A methionine on a β-strand of ribosome-binding factor A, from a Clostridiales bacterium, offers a flexible, nonpolar side chain at the site examined here. Around it lie a phenylalanine, strand serines and a helix bearing a tyrosine. The binder is a helical minibinder of 93 residues. Every structure and every statement about binding below comes from computational prediction, not from measurement.

Target sequence: MNTNRMARIDSEIQTALSNTLTYDMNSKELEGVMVSVISCHTSKDLKHCRVLISIFPETDKEKKFFAIKNAIPFLRKELARKVNLRVVPELTFEIDDSAAYGANIDRIIASLHKGDKNG

Starting binder sequence: SERELLRGFFEHLARHFAHQGDEELLKRLIEILKSGKSPEEVFEKFREALEELKEKGVKLDHQFLDVDKLRKIYNIQKEKYEEELKEKEEEEQ

Folding the sequences together gives this model.
Amino acid sequence: MNTNRMARIDSEIQTALSNTLTYDMNSKELEGVMVSVISCHTSKDLKHCRVLISIFPETDKEKKFFAIKNAIPFLRKELARKVNLRVVPELTFEIDDSAAYGANIDRIIASLHKGDKNG
Amino acid sequence: SERELLRGFFEHLARHFAHQGDEELLKRLIEILKSGKSPEEVFEKFREALEELKEKGVKLDHQFLDVDKLRKIYNIQKEKYEEELKEKEEEEQ
């Protein structure tokens, strides 16, 4: 059973992609853009990784998403450097369009009015 | 407006911290946002919160911990917002 190992691989990939997207991007289209890596799911054969992301601001989202996809060769190169992987997976990015995340801050603020912890 | 931009920027950060389980950092960010401070004050209070948590030994091992880089990103967003307003005013003339 390799479920715990796959979870560790996903976590390591997520950390590496997060750091690369935050600190090492040189794309003009991504200047002033925050890209959050929400989750990673890597196939058991390590050949594919689905990466769920959120983009802020959402203006020109398709153009920004295209810039991220064009950077996949660079992202895979940085992943190979930052994570000890036998095989570097192909990356497939998906945007999280959930409106629920955009509305959550007000609920979190209200929940902390009385010292409640954020869930 | 710039207020909406700042709120959206930090709402994105809050969502990320919630996903990563950084409850102490999320709590501090929410307190800062409730204060209604200027963007400059919000970023400095966020920096202070990060330093305070590091001194307490809280493990901060995630995206978005470099306040200077976050401030640069925000300033670029602000510049683009201001240029869009300027272009709209020119079109109305």

In the starting design, binder helix 1 lies across the target's strands, a loop and helix 4 meet the region from target S18 to G32, and helix 2 reaches the target's C-terminal segment. Each candidate is compared with the parent, the best design up to that point, and all substitutions are in the binder.

The first candidate, H16N, replaces a helix 1 histidine that hydrogen-bonds to target S36. Predicted affinity falls. The asparagine only grazes S36, and binder K34 loses its contact with target I109. Asparagine can form hydrogen bonds too, but it is probably too short to reach the serine hydroxyl from this position.

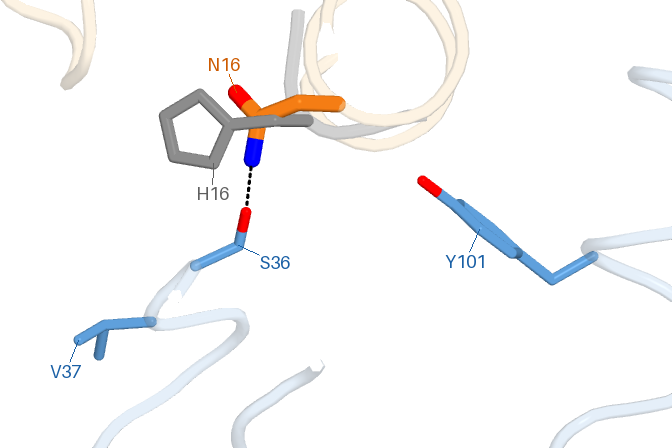
H16N is shown with target S36, V37 and Y101, with the old side chain in gray, the new one in orange and target residues in blue. Only one of the repeated predictions is pictured each time, with dashes for its possible hydrogen bonds; a bond that most other predictions lack is treated as absent in the text.

L26I alters a helix 2 leucine that has no consistent contact with the target. The predicted effect is neutral. The isoleucine meets target I105, and binder D66 and K69 gain hydrogen bonds to target Y23 and the T22 backbone. Binder R15, however, lets go of target S54 and Y101, so the gains and losses may cancel. The parent is retained.

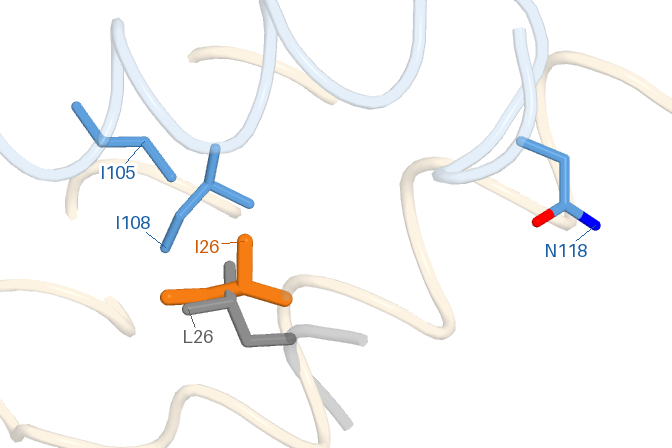
L26I is shown with target I105, I108 and N118.

Farther along helix 2, K34R exchanges a lysine resting against target I109 for arginine. Predicted affinity is essentially unchanged. The arginine brushes target L112, while binder I30 parts from target I108. The charge is conserved, and this edge of the interface appears to accept either basic residue.

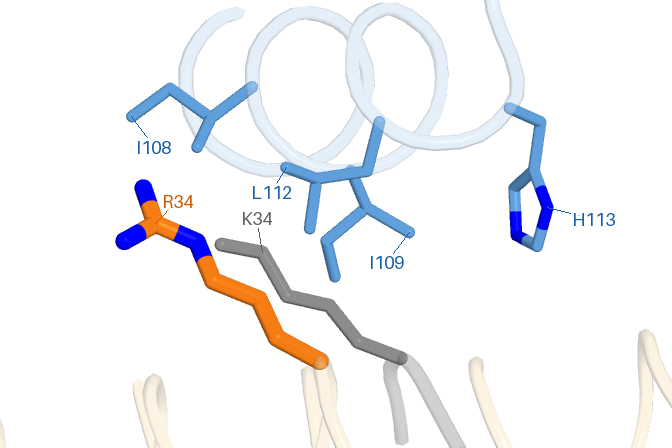
K34R is shown with target I108, I109, L112 and H113.

In helix 4, K69L replaces a lysine that lies against target Y23. The candidate is predicted to bind about as tightly as the parent. The leucine touches both T22 and Y23, and binder D66 gains a hydrogen bond to Y23, while the R15 bond to target S54 disappears. Leucine plausibly supplies the same kind of nonpolar surface as the lysine's methylene chain.

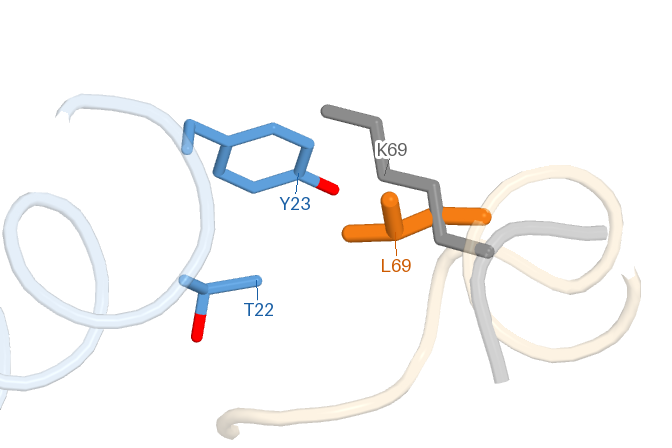
K69L is shown with target T22 and Y23.

I30V/L65R combines two substitutions. I30, in helix 2, contacts target I108, I109 and L112, whereas the loop residue L65 only skims target Y23. Together they leave predicted affinity level. V30 sits against target I105 and I109, R65 hydrogen-bonds to target N19, and binder A18 and L26 pick up contacts with the C-terminal segment. Binder R15 and H19 lose their packing with target Y101, so the interface seems to be rearranged without net benefit.

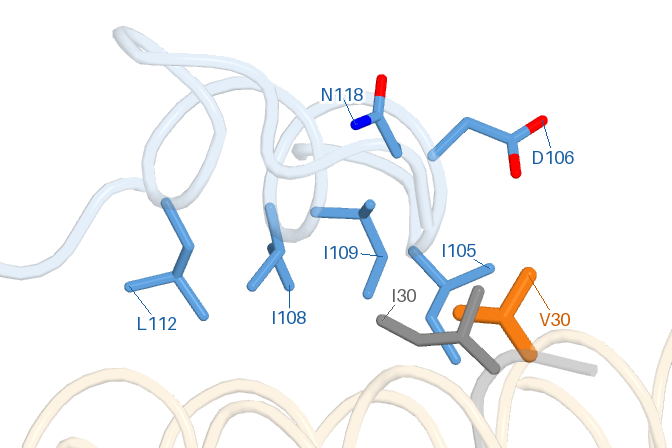
I30V is shown with target I105, I108, I109 and L112.

H12F changes the helix 1 histidine that covers target M34, S36, S54 and F56. Predicted affinity rises, and this candidate becomes the parent. The phenylalanine keeps those partners and adds target I55, although binder L13 loses M34 and R15 loses its bond to S54. A slightly larger, wholly nonpolar ring probably suits the methionine and phenylalanine of this patch, and it avoids the cost of burying imidazole nitrogens.

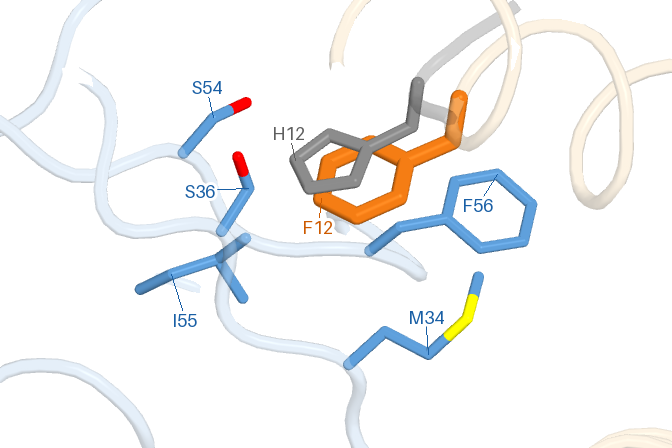
H12F is shown with target M34, S36, S54, I55 and F56.

One helical turn away, R15L replaces an arginine that now makes only glancing contact with target I105. The predicted effect is negligible. The leucine is similarly peripheral, just reaching target I108, and binder H19 no longer lies against target Y101. A nonpolar side chain here apparently buries too little surface to matter.

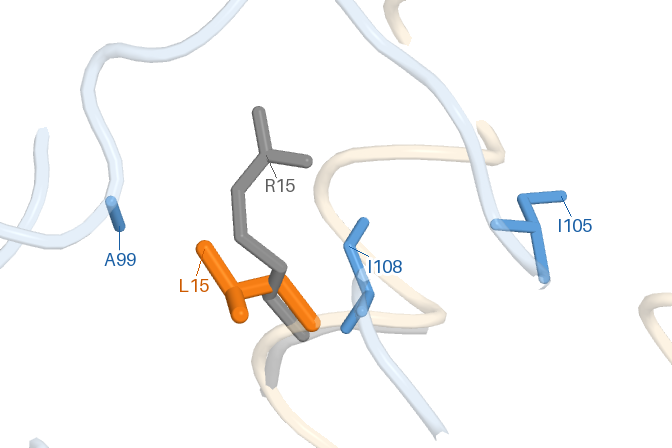
R15L is shown with target A99, I105 and I108.

F12L puts an aliphatic residue in place of the ring that spans target M34, S36, S54, I55 and F56. This candidate is predicted to bind much more weakly and is discarded. The leucine misses I55 but retains the other partners, and binder L13 regains M34. So modest a change in contacts does not account for the size of the drop. Hydrophobicity alone seems insufficient, and a flat ring may cover the strand surface in a way that a branched chain cannot.

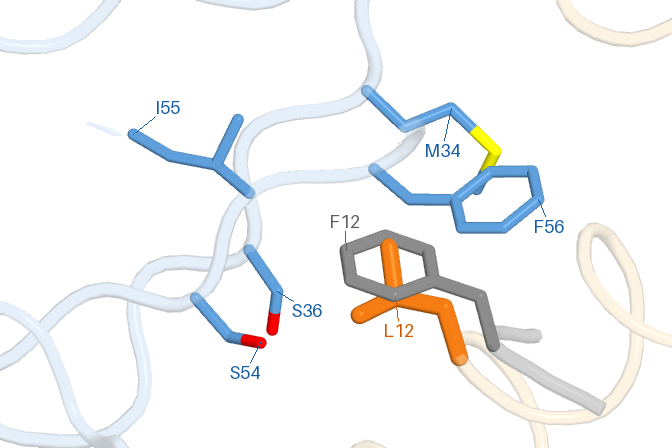
F12L is shown with target M34, S36, S54, I55 and F56.

I30V, this time alone, removes a methyl group from the isoleucine that meets target I108, I109 and L112. Predicted affinity holds steady. The valine keeps only L112, which suggests that the other contacts of this helix 2 position contribute little.

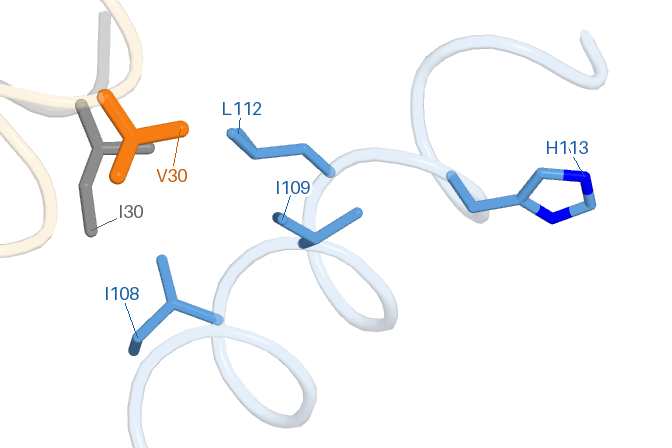
I30V is shown with target I108, I109, L112 and H113.

K34Q/F64N alters a helix 2 lysine, which in this parent touches target H113, and a loop phenylalanine that lies over target M34 and S36. The predicted effect is negative. Q34 finds no lasting partner, N64 makes a backbone hydrogen bond with target Y23, and binder I73 also meets Y23. Taking a ring away from the methionine is a plausible cause, but the substitutions are not tested separately.

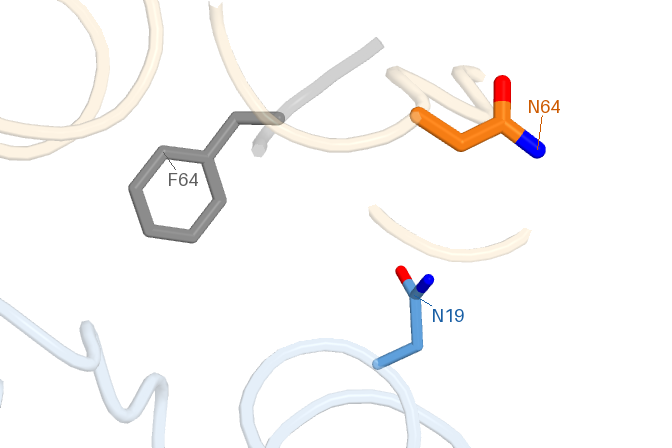
F64N is shown with target N19, with the old binder laid onto the new pose.

K27R/K69H changes a helix 2 lysine with no regular target partner and the helix 4 lysine beside target Y23. The candidate is predicted to bind more tightly, and both substitutions are carried forward. R27 reaches target L112, while H69 stays against Y23 and hydrogen-bonds to the backbone of target T22. Binder L26 and I73 also gain contacts, with target L112 and M34 respectively. Histidine can both lie against a tyrosine and form a hydrogen bond, which may help, though either substitution could be responsible.

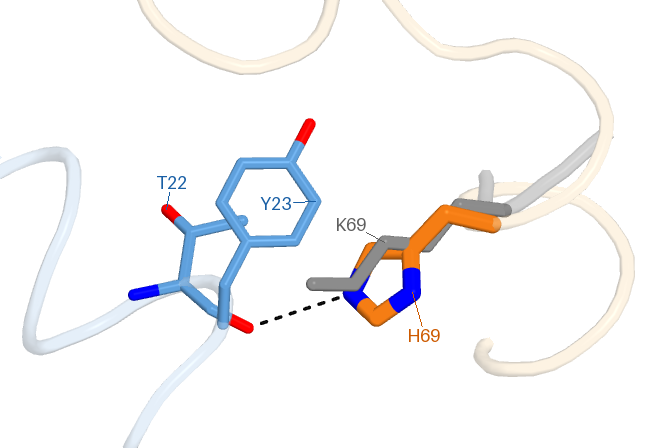
K69H is shown with target T22 and Y23.

F12H/R27K restores two starting residues, replacing the phenylalanine on the strand patch around target M34 and the arginine at target L112. Predicted affinity falls, so the parent stands. H12 touches the same residues as F12, including I55, while K27 loses hold of L112. The result agrees with the earlier preference for phenylalanine and hints that the ring's chemistry matters more than reaching I55. The change at position 27 may also contribute.

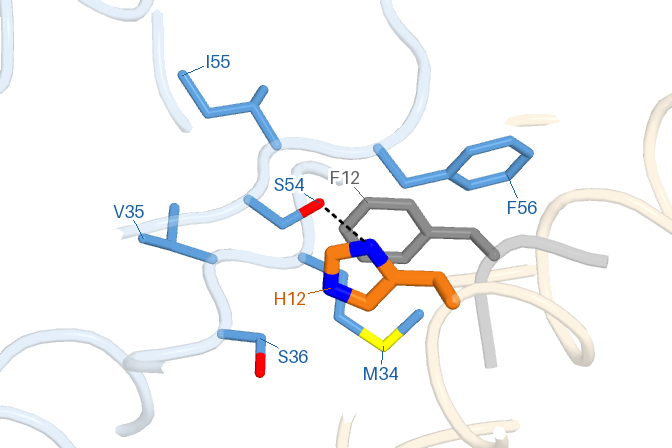
F12H is shown with target M34, V35, S36, S54, I55 and F56.

Q20E modifies a helix 1 glutamine that hydrogen-bonds to target Q14 and to the backbone of target I38. The predicted effect is negative. Glutamate keeps the bond to Q14 but not the one to I38, and packing is lost between binder H16 and target S36 and between binder L26 and target L112. The two side chains have nearly the same shape, but a carboxylate cannot donate a hydrogen bond. The glutamine's amide NH₂ is therefore the likely link to the target backbone.

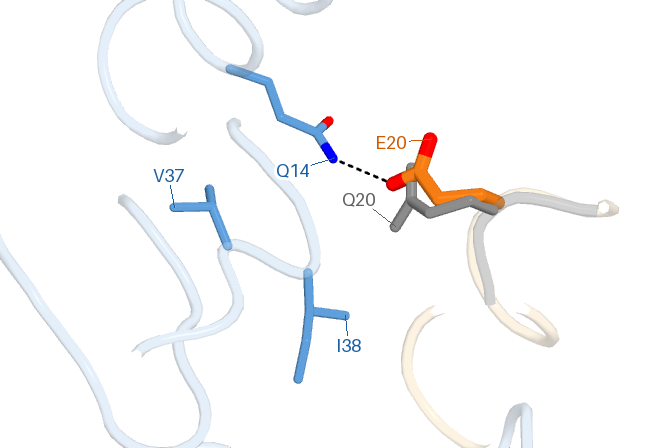
Q20E is shown with target Q14, V37 and I38.

R27N/I76Y replaces the arginine that contacts target L112 and a helix 4 isoleucine next to target G32. Predicted affinity stays about the same. Y76 lies along target E31 and G32 and hydrogen-bonds to E31, whereas N27 makes no sustained contact. Binder L26 and I30 lose contacts with the C-terminal segment, and binder E11 comes near the like charge of target D106. A gain at the loop may offset these losses, or both substitutions may matter little.

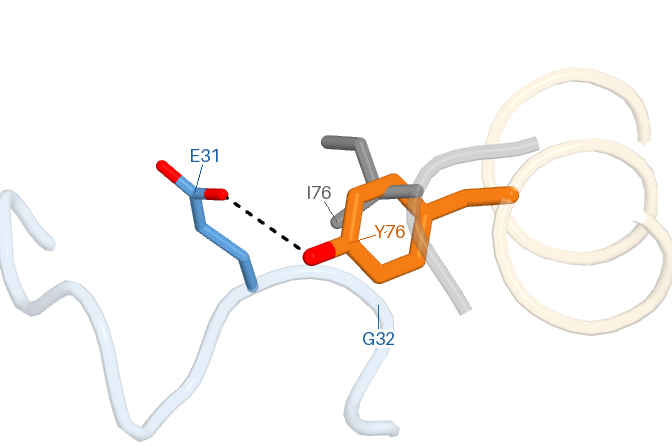
I76Y is shown with target E31 and G32.

R15E reverses the charge of a helix 1 arginine that only brushes target Y101 in this parent. The candidate is predicted to bind neither more tightly nor more weakly. The glutamate has no persistent partner on the target. With arginine, leucine and glutamate all tolerated, position 15 appears to lie outside the core of the interface.

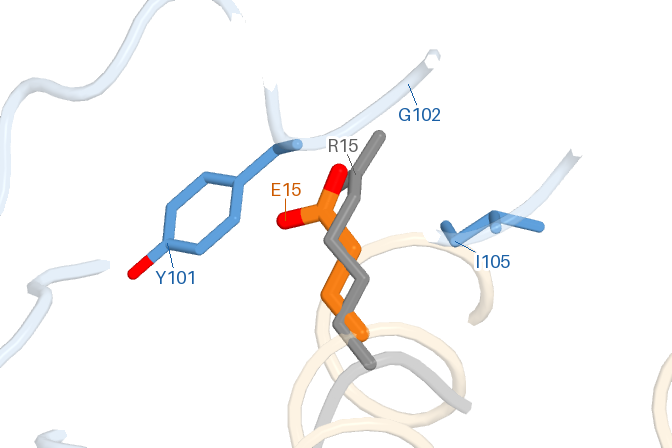
R15E is shown with target Y101, G102 and I105.

L13I swaps a helix 1 leucine in contact with target M34 for its isomer. Predicted affinity rises, making this candidate the new parent. The isoleucine also rests on M34. Elsewhere, binder D66 gains a hydrogen bond to target Y23 and H69 settles against target T22, while binder Q63 loses a bond to T22 and I73 leaves M34. The β-branched shape may fit the methionine better or slightly shift the neighboring binder segments, but the contacts do not establish a cause.

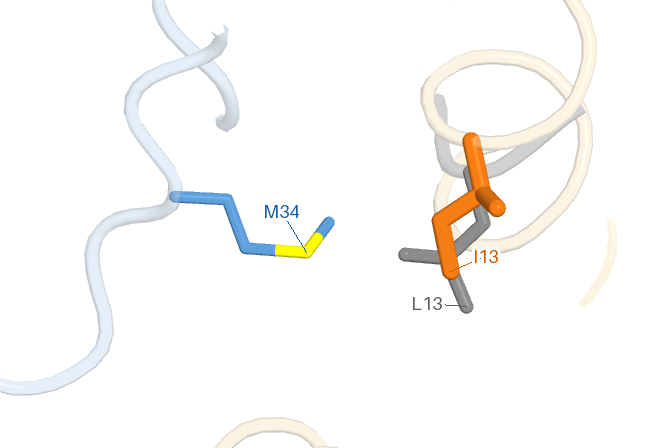
L13I is shown with target M34.

E11L makes a hydrophobic residue of a helix 1 glutamate that does not reliably touch the target in this parent. The predicted effect is neutral. The leucine just grazes target I109, and binder K34 gains a hydrogen bond to the backbone of target L112. As before, added contact with the C-terminal segment seems to count for little.

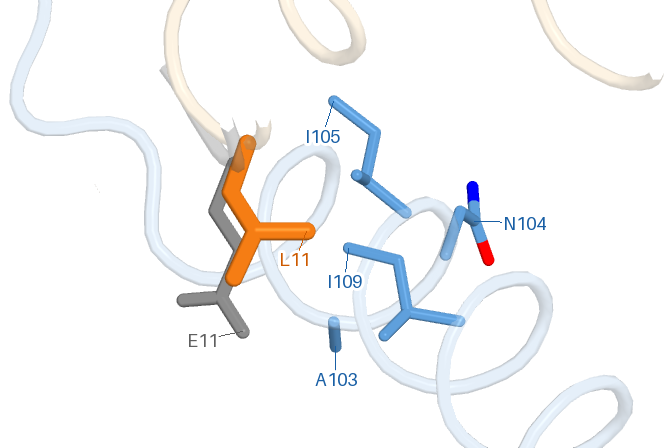
E11L is shown with target A103, N104, I105 and I109.

I73T introduces a smaller, polar residue in place of the helix 4 isoleucine that sits against target G32. Predicted affinity does not move appreciably, and the parent is kept. Threonine preserves the G32 contact, probably because it shares the β-branched shape and a glycine offers little surface for a longer chain to cover.

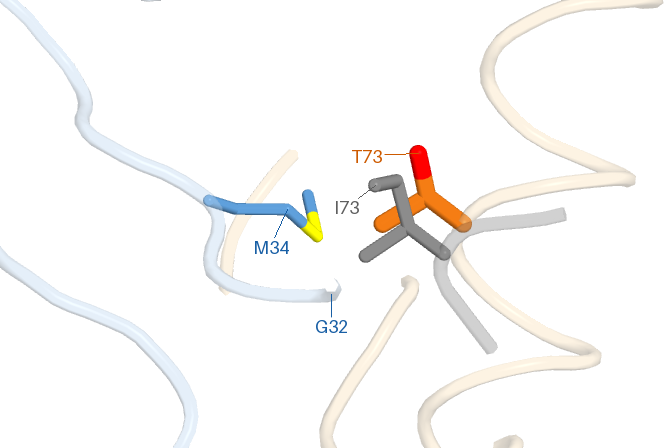
I73T is shown with target G32 and M34.

The best design overall carries H12F/L13I/K27R/K69H. It is predicted to bind much more tightly than the starting design, and its interface is modelled with confidence.

Final binder sequence: SERELLRGFFEFIARHFAHQGDEELLRRLIEILKSGKSPEEVFEKFREALEELKEKGVKLDHQFLDVDHLRKIYNIQKEKYEEELKEKEEEEQ

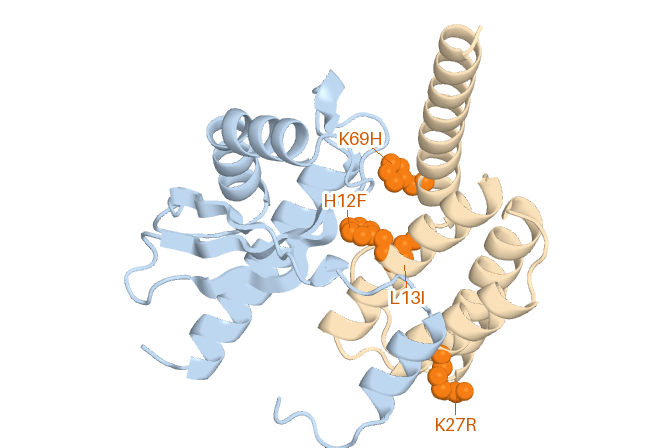
The whole final complex is shown with the target in pale blue, the binder in pale orange and the side chains that differ from the start as orange spheres.

For this target, the predictions favor nonpolar cover over M34 and F56, supplied in the final design by binder F9, F12, I13 and F64. Position 12 shows the sharpest preference, with phenylalanine favored over histidine and strongly over leucine. Isoleucine is preferred to leucine at position 13. The ring at position 64 is probably worth keeping, although its removal is tested only alongside another substitution.

Around this core, the predictions favor polar side chains with suitable reach and hydrogen-bonding groups: binder H16 for target S36, and binder Q20 for target Q14 and the I38 backbone. Binder Q63 bonds to the backbone of target V35 and V37, and Q77 to that of G32, but neither is varied. Binder D66 and H69 meet the target helix around T22 and Y23, with H69 supported only as a pair with R27.

The substitutions to avoid, on these predictions, are an aliphatic residue in place of the ring at position 12, a shorter side chain at position 16 and a carboxylate at position 20. Binder positions 11, 15, 26, 30 and 73 tolerate the changes tried, and extra contacts with the target's C-terminal segment bring no clear predicted gain on their own.